# Nanobody edits against peroxiredoxin

The starting design was a 114-residue nanobody (VHH) set against a largely helical face of a peroxiredoxin. All structures here were predicted, and every verdict on binding was computed from their interfaces rather than measured.

Target sequence: MSENKKKLSLIVFSGTIDKLMPVGILASGAAAAGYEVNVFFTFWGLNAITKKSMEGMQPIDKNYEQFGPMMMQKMKEMNFPMWTQLLEQAKEVGEVKVIACSTTMEFFGIKRDDLAPFVDDVAGVATFLDRAEGGITLFI

Starting design: QVQLQESGGGLVQAGGSLRLSCAASGSISDSAIAGWYRQAPGKQREFVAISWGGYEGYAGSVKGRFTISRDNAKNTVYLQMNSLEPEDTAVYYCNVDKGFGSYWGQGTQVTVSA

Backbone model:
């Protein structure tokens, strides 16, 4: 039995801002709607959640370079929050856990102290799958 | 953690030019998003210009008259303002966005007289 709590679980493979903006939007919307939200950063998504990555902005995917900057300008004109602000806002209004993939950390030589402050846990795939069971799971 | 200080504002007659500077207290990454905004009395702050990577974008009301630029070696962002109009009168704010936050200067007054 799901105990009537809806779940959204995001597997964040991509570390480009065009993919990370939807992550922030989905997490924020789901948290506001009462979902339990898990956001699992793996591979190039994991690179995006390091302190080093947070010193600038994540790049746009090569395939979207022509239009991505114009979309960013529009977002700034609308005073739309960046994906990290959306994620932090989601954590304030709902149940949101940000999880760094432990296997990817070992592969890339990333230590827990290298991770952004909003990262809640370091865990493997088995722990993530256990949390995601019975909910909506999206790969981004 | 990054402090921004605007300079170069002042009083200028319509048709004139001004160059605003925004000095950062620390390094501005090439990937950080730099921008200029302005707020006229009694109005909401509005977007003026953005620089990100090689991209430059402008509000329609200033396009062709204003140019944003960066000198990363000096940790400085510029706004060149040409063909100024009385409607450009406002406090101009520098902004830098990074993954950890959005940083703003305290603003510099630009006044364009008829």
């Amino acid at each position: 039995m799901s105990e009537n709590k809806k779940k959204l679980s995001l597997i964040v493979f991509s570390g480009t801002i065009d993919k990370l903006m939807p992550v922030g939007i989905l997490a924020s919307g789901a948290a506001a709607a009462g979902y339990e939200v898990n956001v699992f950063f793996t591979f190039w998504g994991l690179n995006a959640i390091t302190k080093k990555s947070m010193e600038g902005m994540q790049p746009i995917d090569k395939n979207y370079e022509q239009f991505g900057p114009m979309m960013m300008q529009k977002m700034k004109e609308m005073n739309f929050p960046m994906w990290t602000q959306l994620l932090e806002q989601a954590k304030e209004v709902g149940e949101v856990k940000v999880i760094a993939c432990s296997t990817t950390m070992e592969f890339f030589g990333i230590k827990r102290d290298d991770l952004a402050p909003f990262v809640d846990d370091v865990a493997g795939v088995a722990t993530f799958l256990d949390r995601a069971e019975g909910g909506i799971t999206l790969f981004i | 953690q990054v402090q921004l200080q605007e300079s170069g504002g002042g009083l200028v007659q319509a048709g004139g030019s001004l160059r605003l500077s925004c000095a950062a207290s620390g390094s501005i990454s090439d990937s950080a998003i730099a921008g200029w905004y302005r707020q006229a009395p009694g109005k909401q702050r509005e977007f003026v210009a953005i620089s990100w990577g090689g991209y430059e974008g402008y509000a329609g009301s200033v396009k062709g008259r204003f140019t944003i630029s960066r000198d990363n070696a000096k940790n400085t962002v510029y706004l060149q303002m040409n063909s100024l109009e009385p409607e450009d009168t406002a406090v101009y704010y520098c902004n830098v966005d990074k993954g950890f936050g959005s940083y703003w200067g305290q603003g510099t007054q630009v006044t364009v007289s008829a």

Numbering runs sequentially along each chain, without an antibody scheme. The binder's CDR2 residue Trp52 lay among target Ile17, Met57, Ile60, Pro69 and Met72. Binder Ser31 (CDR1) and Gly99 (CDR3) hydrogen-bonded to the target's backbone between Met54 and Met57, and binder Asp97 formed a salt bridge with target Lys76.

## Round 1: G57M

Per the model, G57M probably lowered affinity sharply. The binder's CDR2 glycine had only grazed target Gln73, and with methionine there the complex could not be placed reliably. That slight original contact did not explain so large a loss.

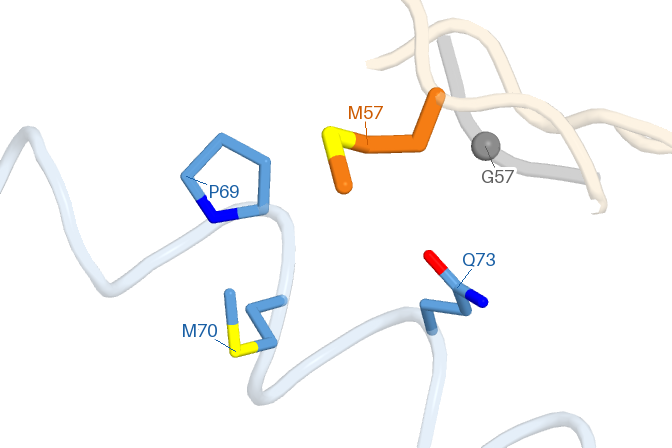
G57M near target Pro69, Met70 and Gln73, with the old side chain gray, the new one orange and target residues blue. Dashes in these pictures mark polar contacts in a single prediction; a bond that most other predictions lack is treated as absent in the text.

## Round 2: S31G/D97N/G99H/F100W

The S31G/D97N/G99H/F100W mutant looked like a big step backward in prediction. No dependable binding mode emerged. In the parent, binder Ser31 had bonded to target Met57, Asp97 to Lys76, and Gly99 to Met54, Gly56 and Thr84, while Phe100 rested on Met54. With all these anchors edited together, none could be singled out.

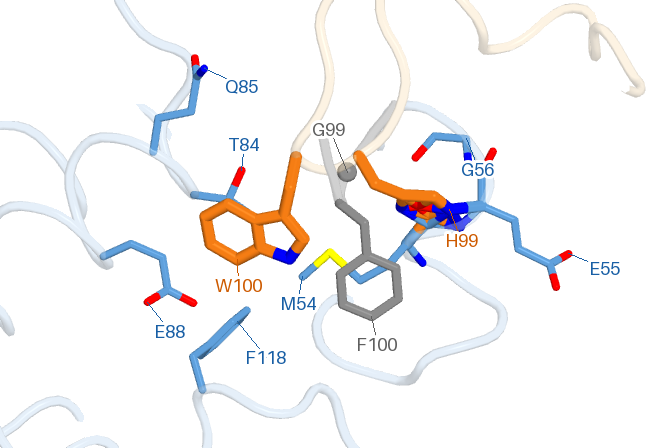
G99H and F100W, with target Met54, Gly56, Thr84 and Phe118 among the residues shown.

## Round 3: S29L

As a result of S29L, predicted affinity was neither gained nor lost. In CDR1, leucine leaned on target Glu55, which serine had only brushed, but binder Ser31 lost a hydrogen bond to the backbone of target Met57. The effects may have cancelled, and the starting design was kept.

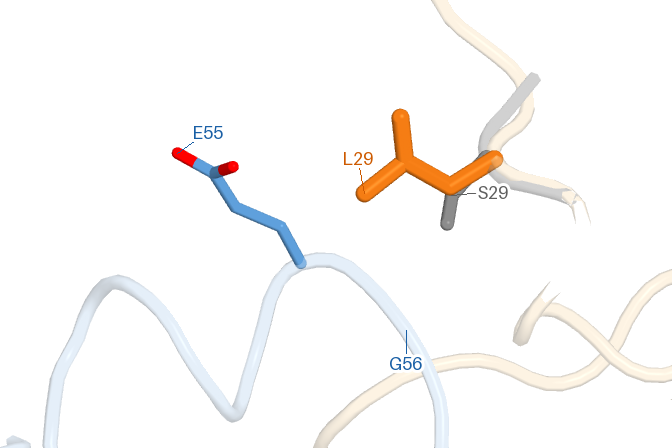
S29L beside target Glu55 and Gly56.

## Round 4: D97N/F100I

According to the model, D97N/F100I probably weakened binding severely. The binder's placement became uncertain. Asparagine lacks the charge that paired Asp97 with target Lys76, a plausible cause, although replacing the Phe100 ring beside target Met54 could also have contributed.

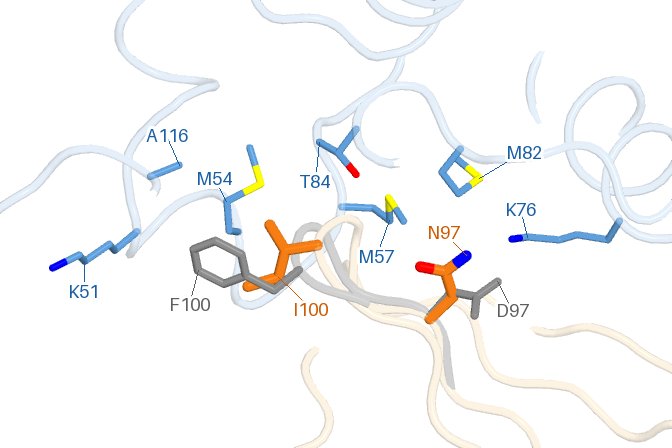
F100I and D97N laid onto the earlier design's pose, near target Met54, Lys76 and Thr84.

## Round 5: Y55L/F100M

The Y55L/F100M mutant looked like an improvement in predicted binding and became the best design so far. In CDR2, Leu55 gave up tyrosine's contact with target Met70 and hydrogen bond to Gln73, but kept Pro69 and reached Glu65. In CDR3, Met100 retained target Met54 and extended to Pro117 and Phe118, perhaps because a flexible, nonpolar chain suited that hydrophobic patch. Binder Phe47 and Trp104 also picked up target Met70 and Lys76, respectively. Neither edit was tested alone.

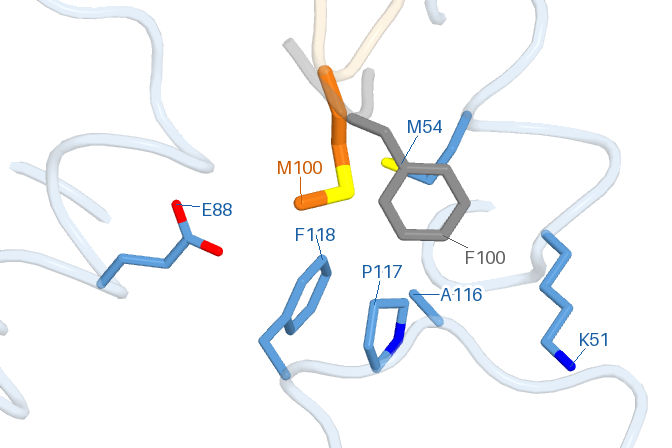
F100M near target Met54, Pro117 and Phe118.

## Round 6: S29K/S31N/Y58L/S102G

With S29K/S31N/Y58L/S102G, much of the predicted affinity was lost. Binder Lys29 gained a salt bridge to target Glu55, but Asn31 lacked serine's backbone-to-backbone bond with Met57, and Gly102 could not keep serine's hydrogen bond to Lys76. Leu58 made no lasting contact, while binder Met100 and Trp104 let go of target Pro117 and Lys76. The new charge pair apparently could not offset these losses.

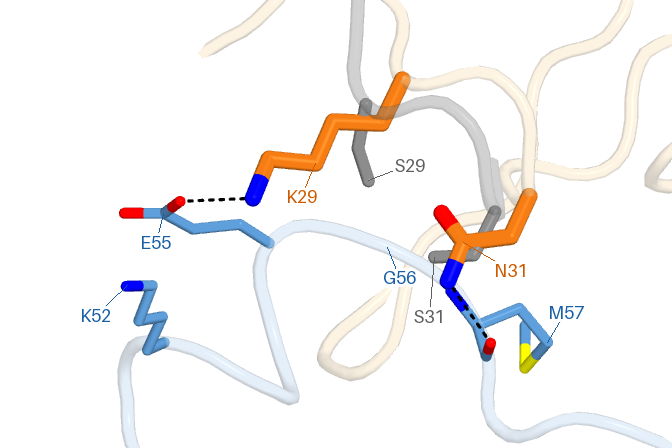
S31N and S29K alongside target Glu55, Gly56 and Met57.

## Round 7: W52Y/D97I

In the model, W52Y/D97I probably cut affinity drastically. No trustworthy complex was found. The edits shrank the binder ring nestled among target Met57, Ile60 and Pro69 and removed the charge facing target Lys76. As in rounds 2 and 4, suspicion fell on losing Asp97, though that was not isolated.

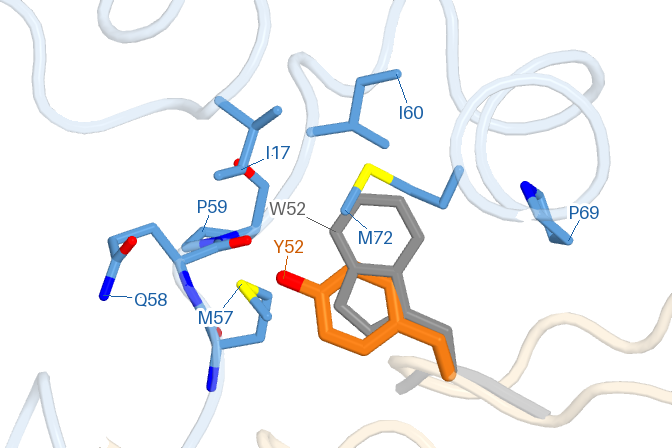
W52Y laid onto the earlier design's pose, among target Met57, Ile60, Pro69 and Met72.

## Round 8: S31Y/L55N

The S31Y/L55N mutant looked like a major setback for computed binding. Its docking was unresolved. A bulky tyrosine may have disturbed binder Ser31's close backbone pairing with target Met57, or polar asparagine may have replaced Leu55 poorly against target Glu65 and Pro69.

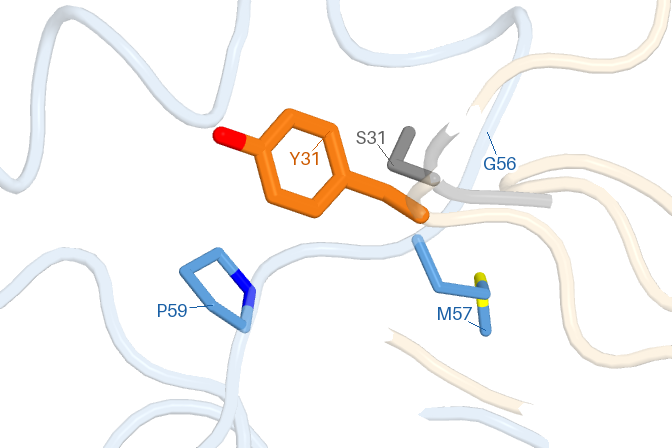
S31Y near target Gly56, Met57 and Pro59.

## Round 9: S29N/I33P/L55S/Y58F

Following S29N/I33P/L55S/Y58F, predicted affinity fell steeply. Binder Pro33 kept isoleucine's contacts with target Met57 and Met72, and Ser55 stayed on Pro69 while trading leucine's packing against Glu65 for a hydrogen bond to its backbone. Asn29 and Phe58 lost their predecessors' faint contacts. Elsewhere the binder gained contacts at target Met71 and Met72 and shed others at Pro59, Met70 and Pro117, leaving no clear single cause.

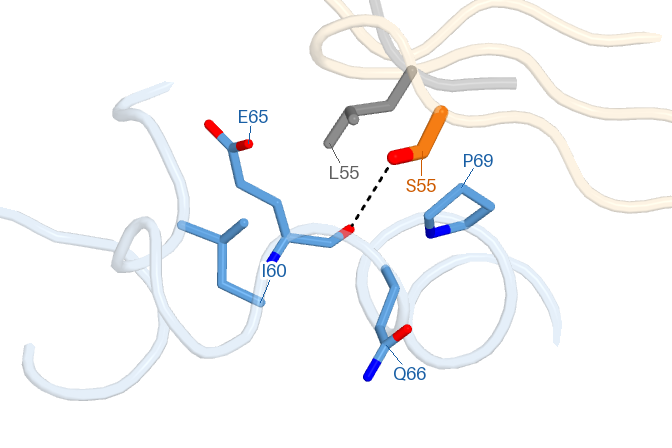
L55S near target Glu65, Gln66 and Pro69.

## Round 10: G99A

Per the model, G99A probably boosted affinity, and it was carried forward. The CDR3 alanine preserved hydrogen bonds to target Gly56 and Thr84 and replaced glycine's backbone bond to Met54 with packing against that residue. Its methyl group may have filled a small gap or steadied the loop, even though binder Met100 lost touch with target Pro117.

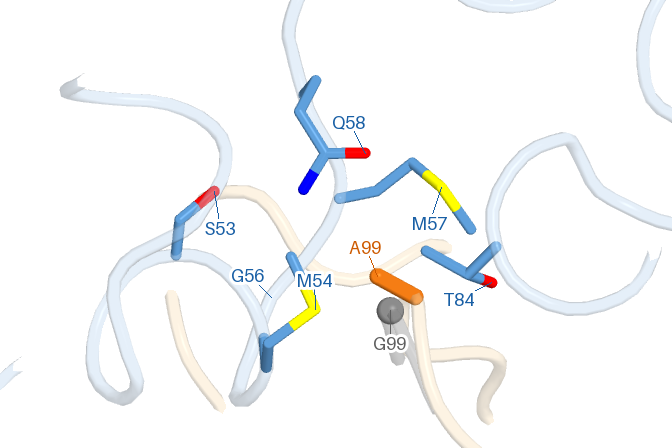
G99A beside target Met54, Gly56 and Thr84.

## Round 11: W52L

The W52L mutant looked like a step backward in modelled affinity. Leucine held on to target Gly68 and Pro69 but missed Ile17, Met57, Pro59, Ile60 and Met72, all reached by tryptophan. This single edit suggested that the hydrophobic pocket needed a broad ring to fill it.

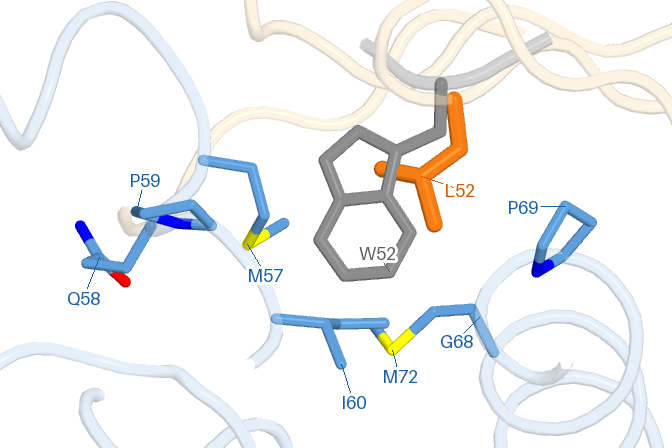
W52L with target Met57, Ile60, Gly68, Pro69 and Met72.

## Round 12: Y58N

After Y58N, expected affinity was essentially unchanged, and the edit was not kept. Both side chains at this CDR2 position only skimmed target Met70, so the ring seemed to contribute little.

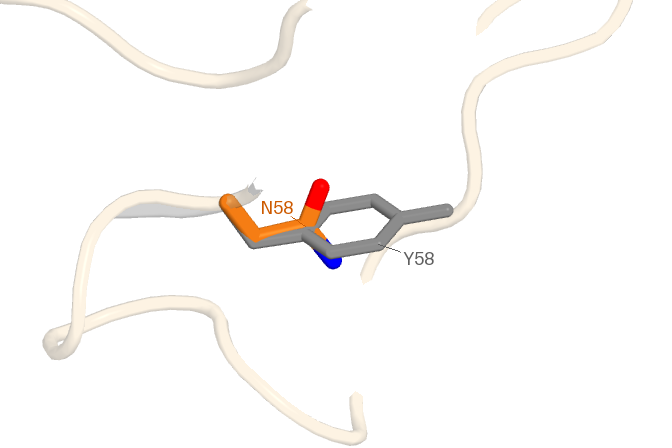
Y58N, with no target residue close enough to be drawn.

## Round 13: S29T/I33V/Y58D/A99F

By the model's account, S29T/I33V/Y58D/A99F probably reduced affinity greatly. Binder Phe99 pressed against target Met54, Gly56, Met57 and Thr84 but lacked alanine's backbone hydrogen bonds. Binder Lys98 lost its salt bridge to target Glu55, and Ser31 a bond to Met57, although Tyr37 gained one to Gln73. Val33 and Asp58 kept the old contacts, and Thr29 had none that persisted. The ring may have pried CDR3 from the target's backbone, but it was not tested alone.

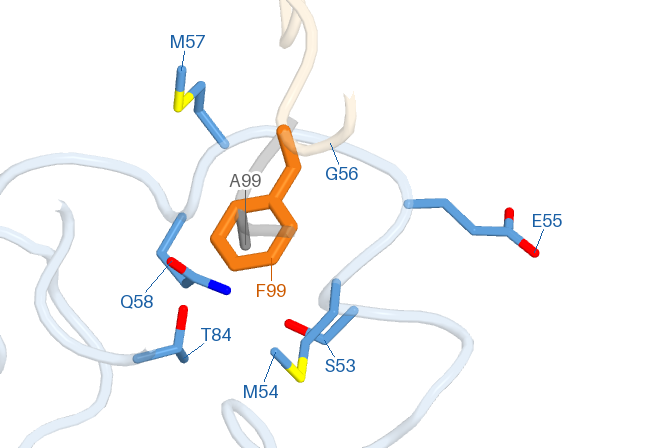
A99F near target Met54, Gly56, Met57 and Thr84.

## Round 14: A32T/L55S

The A32T/L55S mutant looked weaker in prediction. In CDR1, Thr32 lost alanine's light touch on target Gly56 and Met57, and neighboring Ser31 dropped a bond to Met57. Binder Ser55 again exchanged packing for a bond to the backbone of target Glu65, and Tyr37 bonded to target Gln73. The new polar contacts apparently did not repay what was given up.

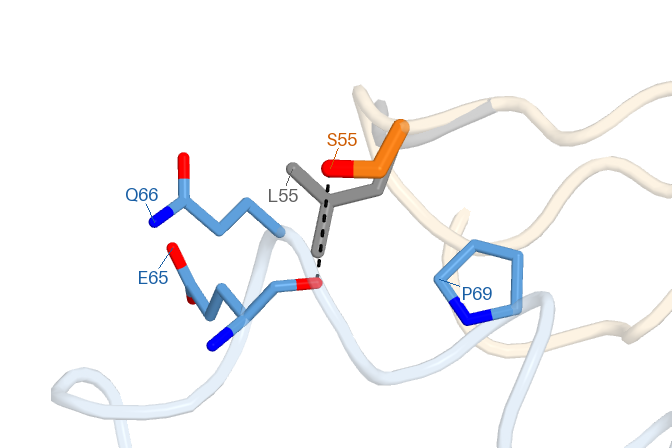
L55S beside target Glu65, Gln66 and Pro69.

## Round 15: I50Y

As a result of I50Y, predicted affinity dropped heavily. The CDR2 tyrosine kept isoleucine's contacts with target Pro69 and Gln73, added Met72 and Lys76, and bonded to the Pro69 backbone. However, binder Trp52 came off target Gly68 and Pro69, and Phe47 off Met70. The larger side chain probably wedged its neighbors away from the helix.

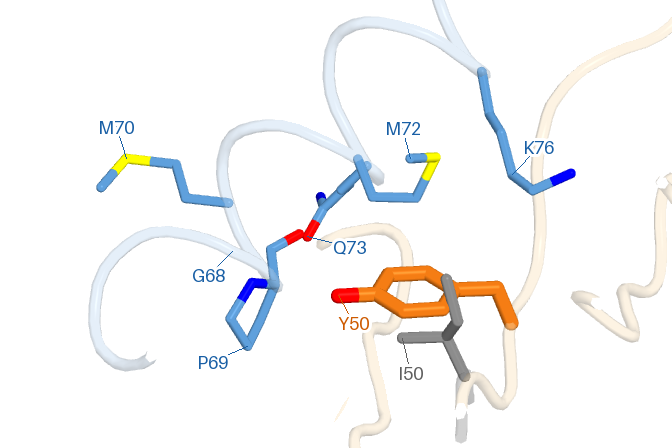
I50Y against target Pro69, Met72, Gln73 and Lys76.

## Round 16: A32G

Per the model, A32G probably did not alter affinity, so alanine stayed. Either residue made only glancing contact with target Gly56 and Met57. Binder Trp52 gained a bond to the backbone of target Gln58 but lost Pro69, and Ile50 lost Gln73, seemingly an even trade.

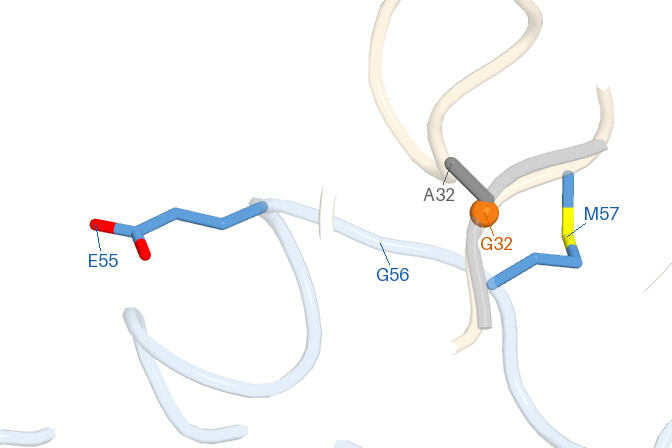
A32G near target Glu55, Gly56 and Met57.

## Round 17: W52Y/L55M/G57R/N95T

The W52Y/L55M/G57R/N95T mutant looked like a gain in predicted affinity and was adopted. Binder Tyr52 gave up target Ile17 and Pro59 but filled the rest of the pocket and hydrogen-bonded to the backbones of Gln58 and Ile60. Met55 kept target Pro69 and swapped Glu65 for Gln66. Arg57 lay along target Pro69 and Met70, which glycine had hardly reached, and bonded to Gln73. In CDR3, Thr95 rested against target Lys76 in place of asparagine's hydrogen bond.

No edit could take individual credit. Still, Tyr52's presence pointed further toward D97I as the problem in round 7, and Arg57 argued against size alone explaining round 1.

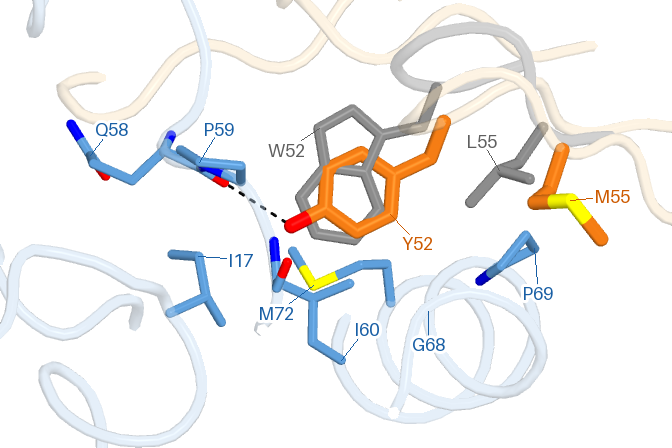
W52Y and L55M near target Gln58, Ile60, Pro69 and Met72.

## The resulting design

The round 17 design was the best overall, carrying W52Y/Y55M/G57R/N95T/G99A/F100M relative to the start. Its interface was modelled with confidence, and its predicted binding was far better than the starting design's.

Final sequence: QVQLQESGGGLVQAGGSLRLSCAASGSISDSAIAGWYRQAPGKQREFVAISYGGMERYAGSVKGRFTISRDNAKNTVYLQMNSLEPEDTAVYYCTVDKAMGSYWGQGTQVTVSA

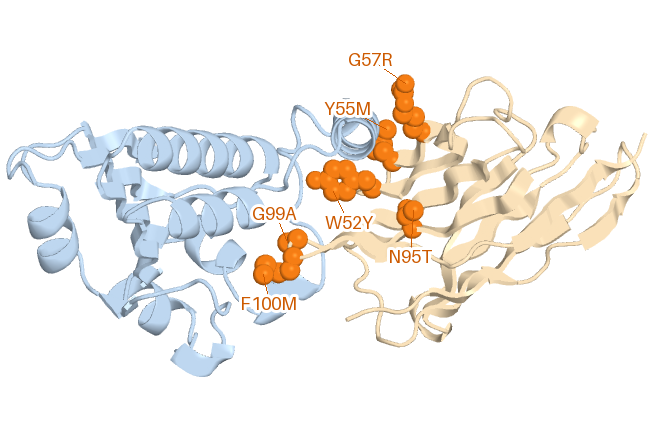
The whole final complex, with the target pale blue, the binder pale orange and side chains that differ from the start as orange spheres.

## What the target wants

Around target Met57, Ile60, Pro69 and Met72, the predictions favored an aromatic residue at binder position 52 and a compact hydrophobic one such as Ile50. Leucine or methionine at binder 55 and Arg57 accompanied gains, though only in combinations.

Along target Met54 to Met57, they favored small residues that preserved backbone hydrogen bonds, namely binder Ser31 and Ala99, with flexible Met100 alongside. Opposite target Lys76, they favored the negative charge of binder Asp97: every variant lacking it fared far worse, although each carried other edits too.

Single edits at binder positions 29, 32 and 58 made little difference. The predictions argued against leucine at 52, tyrosine at 50, methionine at 57 and, less certainly, bulky residues at 31 or 99 and small polar ones at 55. Extra contacts were generally not favored when they came at the expense of existing anchors.